Fitting a minibinder to a NusG-like protein

A binder at this site had to cover a stretch of leucines and aromatic rings while accommodating the exposed backbone and charged side chains around it. Burying greasy surface is generally favorable, but burying a polar group without a partner is costly. The target was a NusG-like N-terminal domain-containing protein from Aurantimonadaceae. Every structure and binding outcome here came from computation, not experiment.

Target sequence: MIYGAGAEWFAVRTNPRCEDRAIVTLGARGFEAYLPKGRKLIVHHRTKKTIERTFPLLVGYVFLMMPSDPARRHWGLVRECHGVKGVLGVDGTPKALPFDEVEALQLAETENRLRFESARRQRASGRHGFKEGDDARIATGPFSGFVGQVVDADSRKAIRLLISVFGGMNEVSVPVDALDRVA

Starting binder: MDEDYDFLLEEFEEYEKKAEKKLYSDDDDDDDDIDELFLKAFNLIFYQLLLLYFGPKAYFFPFFQ

Backbone model:
Amino acid sequence: MIYGAGAEWFAVRTNPRCEDRAIVTLGARGFEAYLPKGRKLIVHHRTKKTIERTFPLLVGYVFLMMPSDPARRHWGLVRECHGVKGVLGVDGTPKALPFDEVEALQLAETENRLRFESARRQRASGRHGFKEGDDARIATGPFSGFVGQVVDADSRKAIRLLISVFGGMNEVSVPVDALDRVA
Amino acid sequence: MDEDYDFLLEEFEEYEKKAEKKLYSDDDDDDDDIDELFLKAFNLIFYQLLLLYFGPKAYFFPFFQ
């Protein structure tokens, strides 16, 4: 299926641990589905080797693109896909997500920014230098690319940021290693 | 069904307790806990959006129940 302007993203609820299965079965029916995956570096306890592990960022959900024309939104076929529990909506009708963050996640994943590397980073023993009121940009992890204002900098391990995400202002504790300073 | 909504609220409360305890501890333990809190925040904020946008039954608006 080729989707033009006005295509929209929907949230598909999956059965437990069926995120990958849902991607496969939806794809087999010709649907375009997206499962954001993070990457984490793990140090194997016996060999001390670094192993990269991938995992779903959103447990229990995958994103589904549908064309703008409702007549082309074949929800019955989606319903038949194994691993799919349902599609989020209102009053029994699937409803498109109200935000553009799905494309931001796709870009961050393509640019290898959906990663968690705290186990590998050397952390300075001193203060990080952030102060309340500072602006900081999140460089890695699921909020990569977002800029927020520091609201709490007392911890040496993480900074409390106020960011605009998913259409609202949210406070998030961000590892210092995942932050860049904004001038 | 409504149990998932209440469960999500409990998850938010547990996240904030863990963040206060872990982030302000002088403990020099493994930074994996900080990464887990970071990922958890993303999940909870996403689920919070689903509740606010789709209502209390966001987890259970499937084609089939």

The 65-residue binder met the target mainly through its second helix. Each mutant was built on, and compared with, the best design so far.

N43K was predicted to hurt binding. In the second helix, the binder's N43 had hydrogen-bonded to the backbone of target L57. The lysine mutant could not be placed reliably, so its contacts offered no explanation.

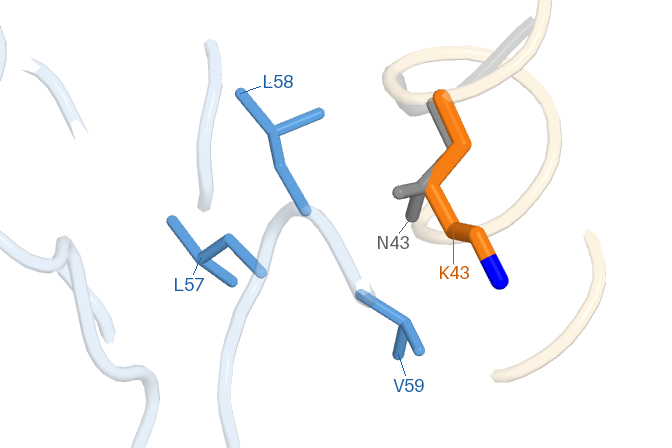
N43K near target L57, L58 and V59, with the old side chain gray, the new one orange and target residues blue. Here and below, any dashes link polar atoms that lie close in one sampled model; some don't hold up in repeat predictions, and the text doesn't count them.

The modelled interaction benefited from E11Q+F60V+F63D. In the binder's tail, F60 had only grazed target K85, whereas V60 formed a backbone-to-backbone hydrogen bond with target V87 and touched G89 and G92. D63 gave up the phenylalanine's contacts with target R79 and V87, and first-helix position 11 made no lasting contact either way. The reseated tail may have helped, though no mutation was tested alone. All three were carried forward.

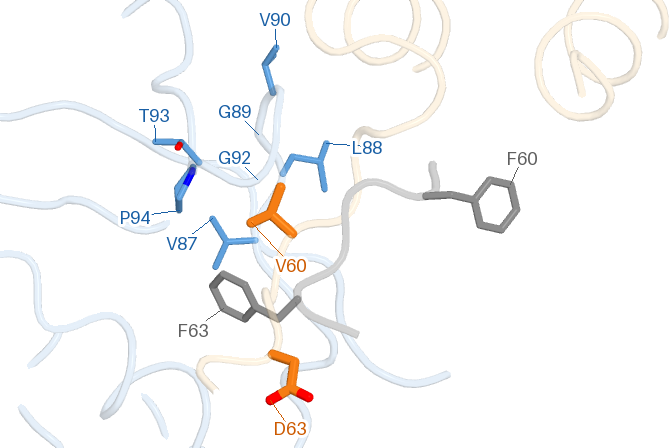
F60V+F63D near target V87, G89 and G92, with the old binder overlaid on the new pose.

Predicted affinity fell after D31I+F42P+L49F+F64R. Binder F42 had lain against target L58, L105, P142 and F143; proline lost both leucines, touched L57 instead, and may have strained the helix. Binder I31 lost target S118 and R64 lost target W75, while F49 added target L97 and P98. The blame could not be assigned to one mutation.

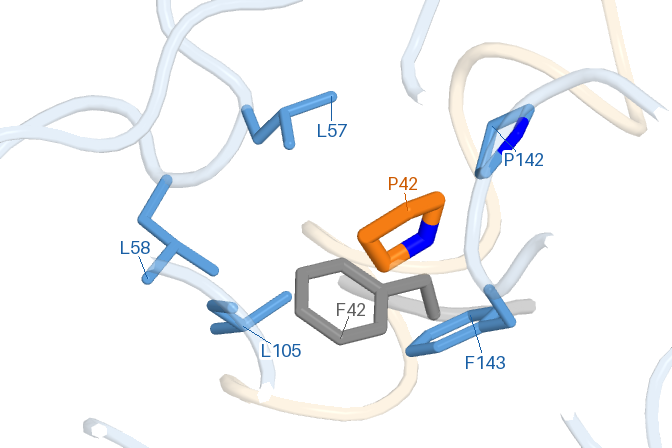
F42P among target L57, L58, L105, P142 and F143.

F42W+F46L+L50F+Y53W appeared to hurt binding severely in the prediction. These second-helix residues had covered target L58, Y61, F63, L88 and F166, among others, and Y53 had hydrogen-bonded to the backbone of target A96. No dependable pose emerged. Enlarging three side chains and shrinking another may have spoiled a close fit.

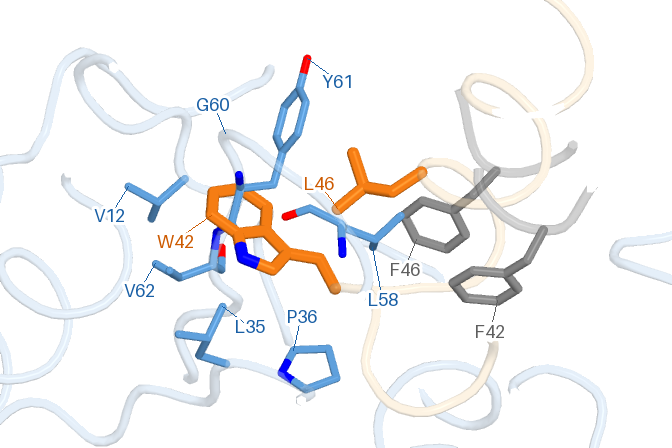
F42W+F46L near target L58, G60 and Y61, with the mutant overlaid on the earlier pose.

The computed interaction suffered with N43E+Y47V+F64S. Binder E43 lost the hydrogen bond to target L57, and V47 lost both the tyrosine's bond to the backbone of target V59 and its contact with target Y61. In the tail, S64 traded contact with target W75 for a hydrogen bond to R79, which perhaps could not offset two lost bonds to backbone.

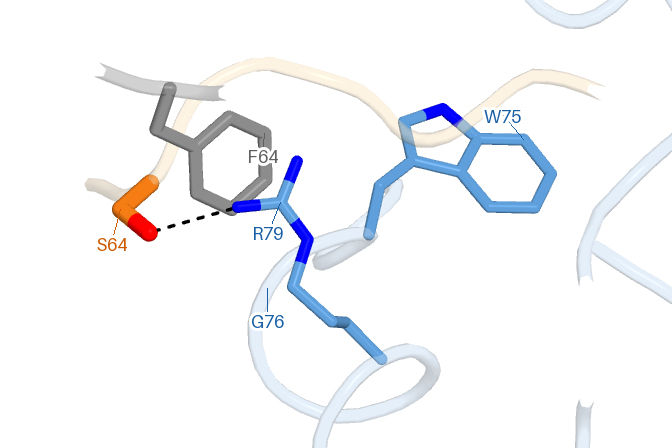
F64S near target W75, G76 and R79.

Expected affinity dropped sharply after D31E+F54I+Y59K. Binder F54 had rested among target L88, G89, K95 and L97, while D31 touched target S118 and Y59 only brushed the surface. Losing the ring at 54 was a plausible cause, but the mutations came together and the mutant's placement was too uncertain to interpret.

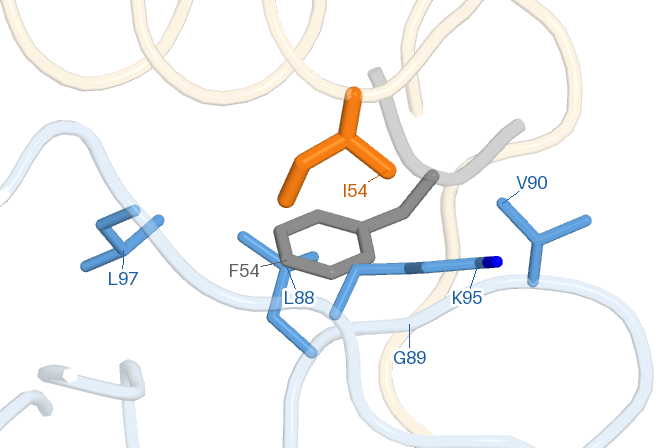
F54I near target L88, G89, K95 and L97.

D35I seemed to weaken predicted binding. Early in the second helix, binder D35 had hydrogen-bonded to both the side chain and backbone of target S118. Isoleucine still touched target F116 and S118 but could make neither bond, suggesting that greasy contact alone was a poor replacement here.

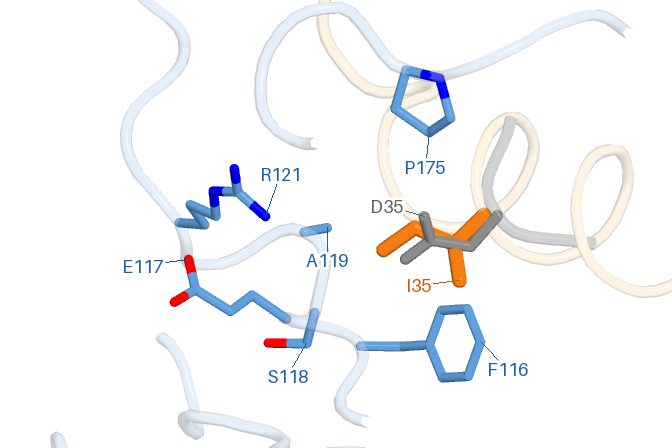
D35I beside target F116 and S118.

The modelled interaction gained from N43R. Where asparagine had bonded to the backbone of target L57 alone, arginine reached that of P56 too and lay against L57. Binder F42, F46 and L49 also picked up contacts. Since lysine and glutamate had appeared in poorer mutants, the likely advantage was arginine's several hydrogen-bond donors, more than length or charge. N43R was kept.

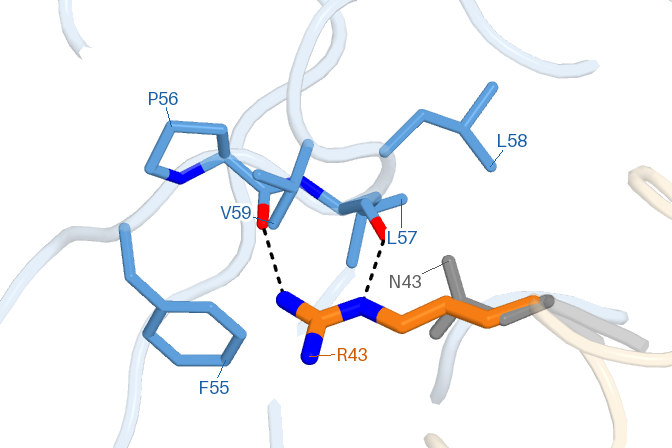
N43R alongside target P56, L57 and L58.

Computed affinity was essentially unchanged after D35Y. Tyrosine lost the bonds to target S118 but spread onto E117, P175 and A178 and hydrogen-bonded to D177. Unlike isoleucine, it supplied a new polar link and broader contact, which may have balanced the loss. The binder retained D35.

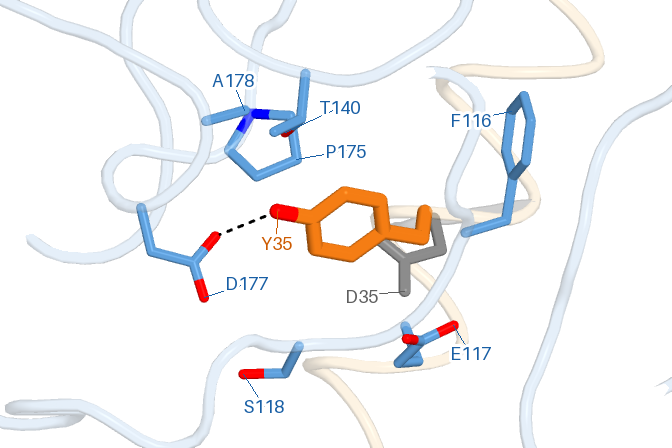
D35Y among target F116, S118, P175 and D177.

L23I+L39I+L49M+Y59Q was predicted to help binding. In the first helix, binder I23 preserved a backbone hydrogen bond to target S155. In the second, I39 held target F55 and F116 but lost L57, and M49 held F99 and F166 but lost P98. Tail residue 59 exchanged contact with target L88 for a backbone hydrogen bond to R13, and binder D32 and E36 engaged target K40. The new polar links may have contributed, but no mutation could be credited alone. All four were carried forward.

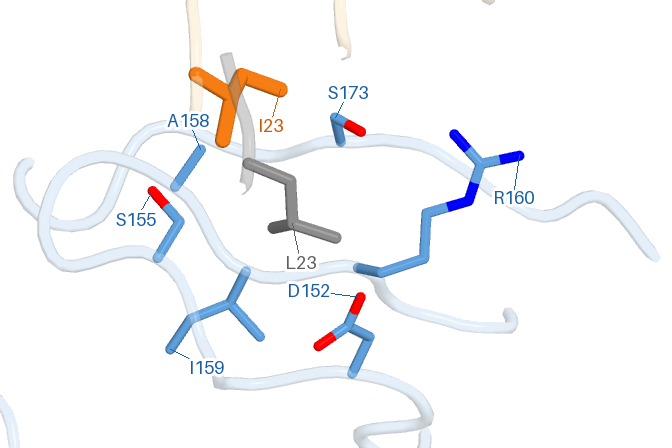
L23I near target D152, S155 and A158.

The predicted interaction was poorer with I39W. Tryptophan kept isoleucine's partners, target F55 and F116, and reached others including L57, L114 and P142. However, binder D32 lost its bond to target K40, and D35 its bond to the backbone of target S118. The bulky ring probably displaced the start of the helix, so more contact did not mean a better fit.

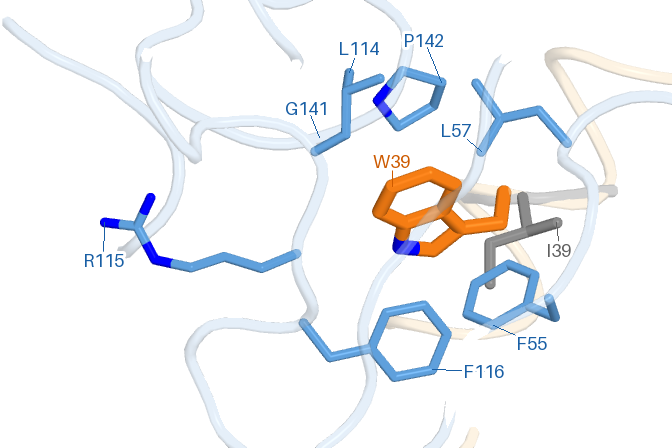
I39W among target F55, L57, L114, F116 and P142.

Modelled affinity was greatly reduced after F46T. Binder F46 had bridged target L58, Y61, F63 and F166, whereas threonine reached only L58. The binder shifted, and its first helix lost links to target D152, R160 and S173. This single mutation suggested that filling the aromatic pocket helped position the whole binder.

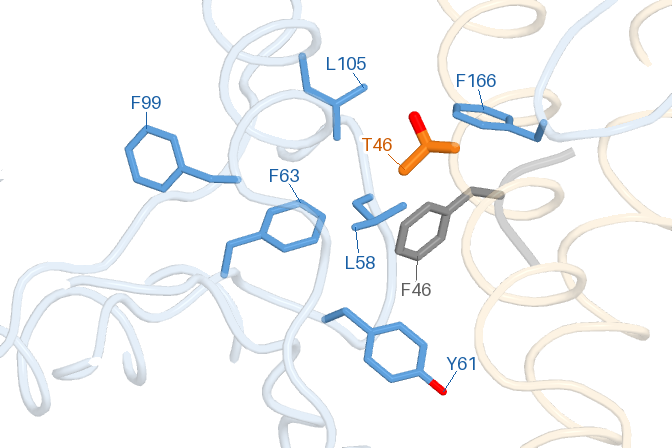
F46T near target L58, Y61, F63 and F166.

I34V seemed to matter little for predicted binding. At this second-helix position, both side chains touched target K157 and P175, so isoleucine's extra carbon was apparently dispensable. I34 stayed.

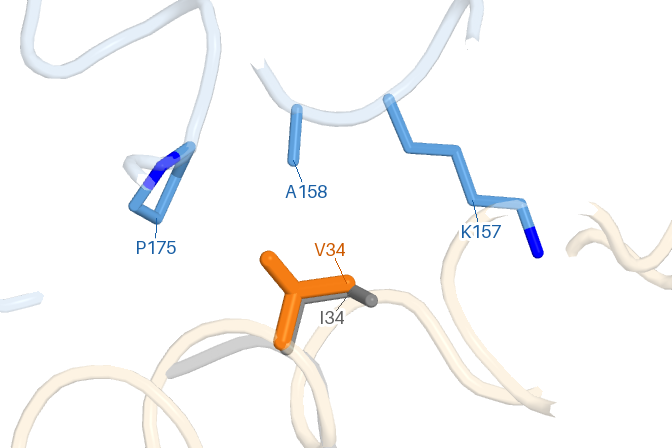
I34V beside target K157 and P175.

The computed interaction benefited from D31L. At the start of the second helix, binder D31 had by now formed a salt bridge with target R121. Leucine gave this up, stayed against target S118 and reached K157, while binder R43 gained target V59. Nonpolar contact with the lysine's carbon chain may have outweighed an exposed ion pair. Isoleucine and glutamate here had appeared only in poorer combination mutants, leaving their own effects unknown. D31L was kept.

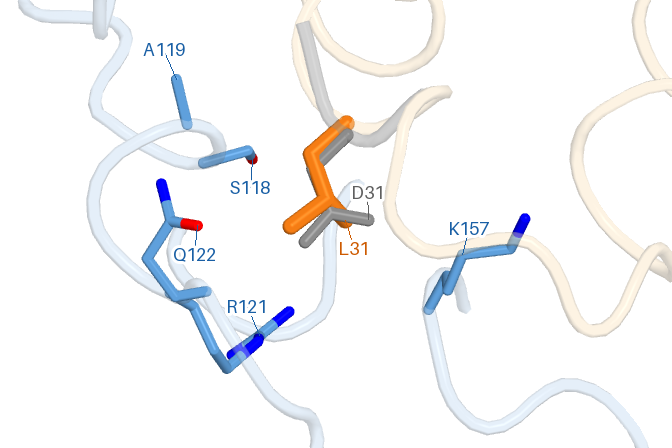
D31L near target S118, R121 and K157.

Predicted affinity decreased after F61L. In the tail, binder F61 had only skimmed target R13 and Y61. Leucine formed a backbone hydrogen bond with target V87 and touched L88 and G92, among others, but binder Q59 and V60 lost their backbone bonds to target R13 and Y61. The tail had apparently exchanged its arrangement for a less favorable one.

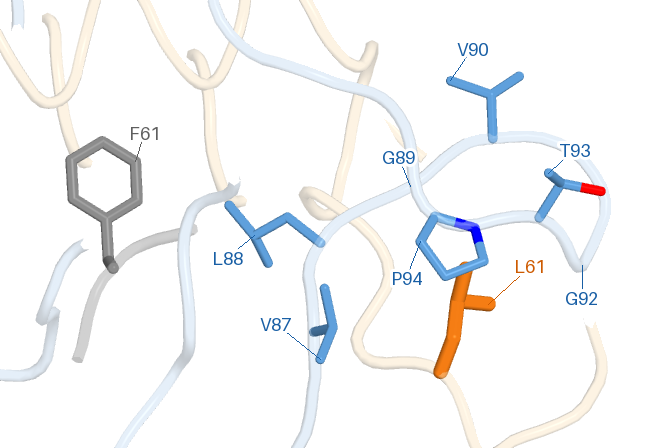
F61L near target V87, L88 and G92, with the old binder overlaid on the new pose.

The best design overall carried E11Q+L23I+D31L+L39I+N43R+L49M+Y59Q+F60V+F63D. Its interface was modelled with confidence, and it was predicted to bind far better than the starting design.

Final binder: MDEDYDFLLEQFEEYEKKAEKKIYSDDDDDLDDIDELFIKAFRLIFYQMLLLYFGPKAQVFPDFQ

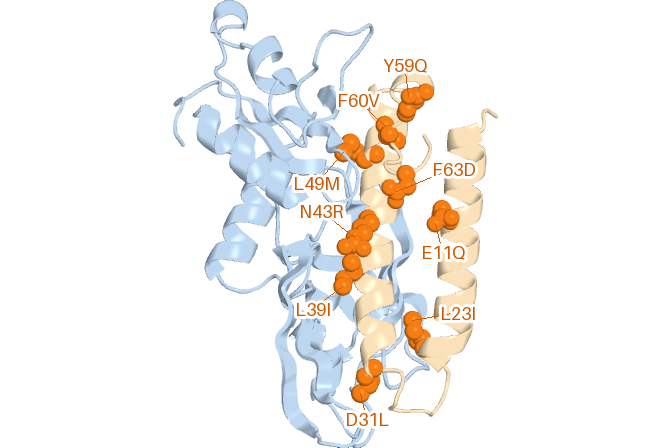
The final complex, with the target pale blue, the binder pale orange and side chains that differ from the start as orange spheres.

For this target, the predictions favored a helix with a closely fitted hydrophobic face. The clearest need was a ring at binder position 46, against target L58, Y61, F63 and F166. Binder F38 and F42 covered target P142 and F143, while L50, Y53 and F54 covered the region around target L88 and K95, although none of these was tested alone. Medium-sized nonpolar side chains suited binder positions 31, 34 and 39.

Around that face, the predictions favored arginine at binder 43 for the backbone of target P56 and L57, and a hydrogen-bonding residue, aspartate or tyrosine, at 35. The best design also retained Y47 against the backbone of target V59, E16 and Y24 paired with target R160 and D152, and a tail held by backbone bonds to target R13 and Y61. The predictions argued against threonine at binder 46, tryptophan at 39, lysine at 43, isoleucine at 35 and leucine at 61, and more broadly against adding contact at the expense of well-placed hydrogen bonds.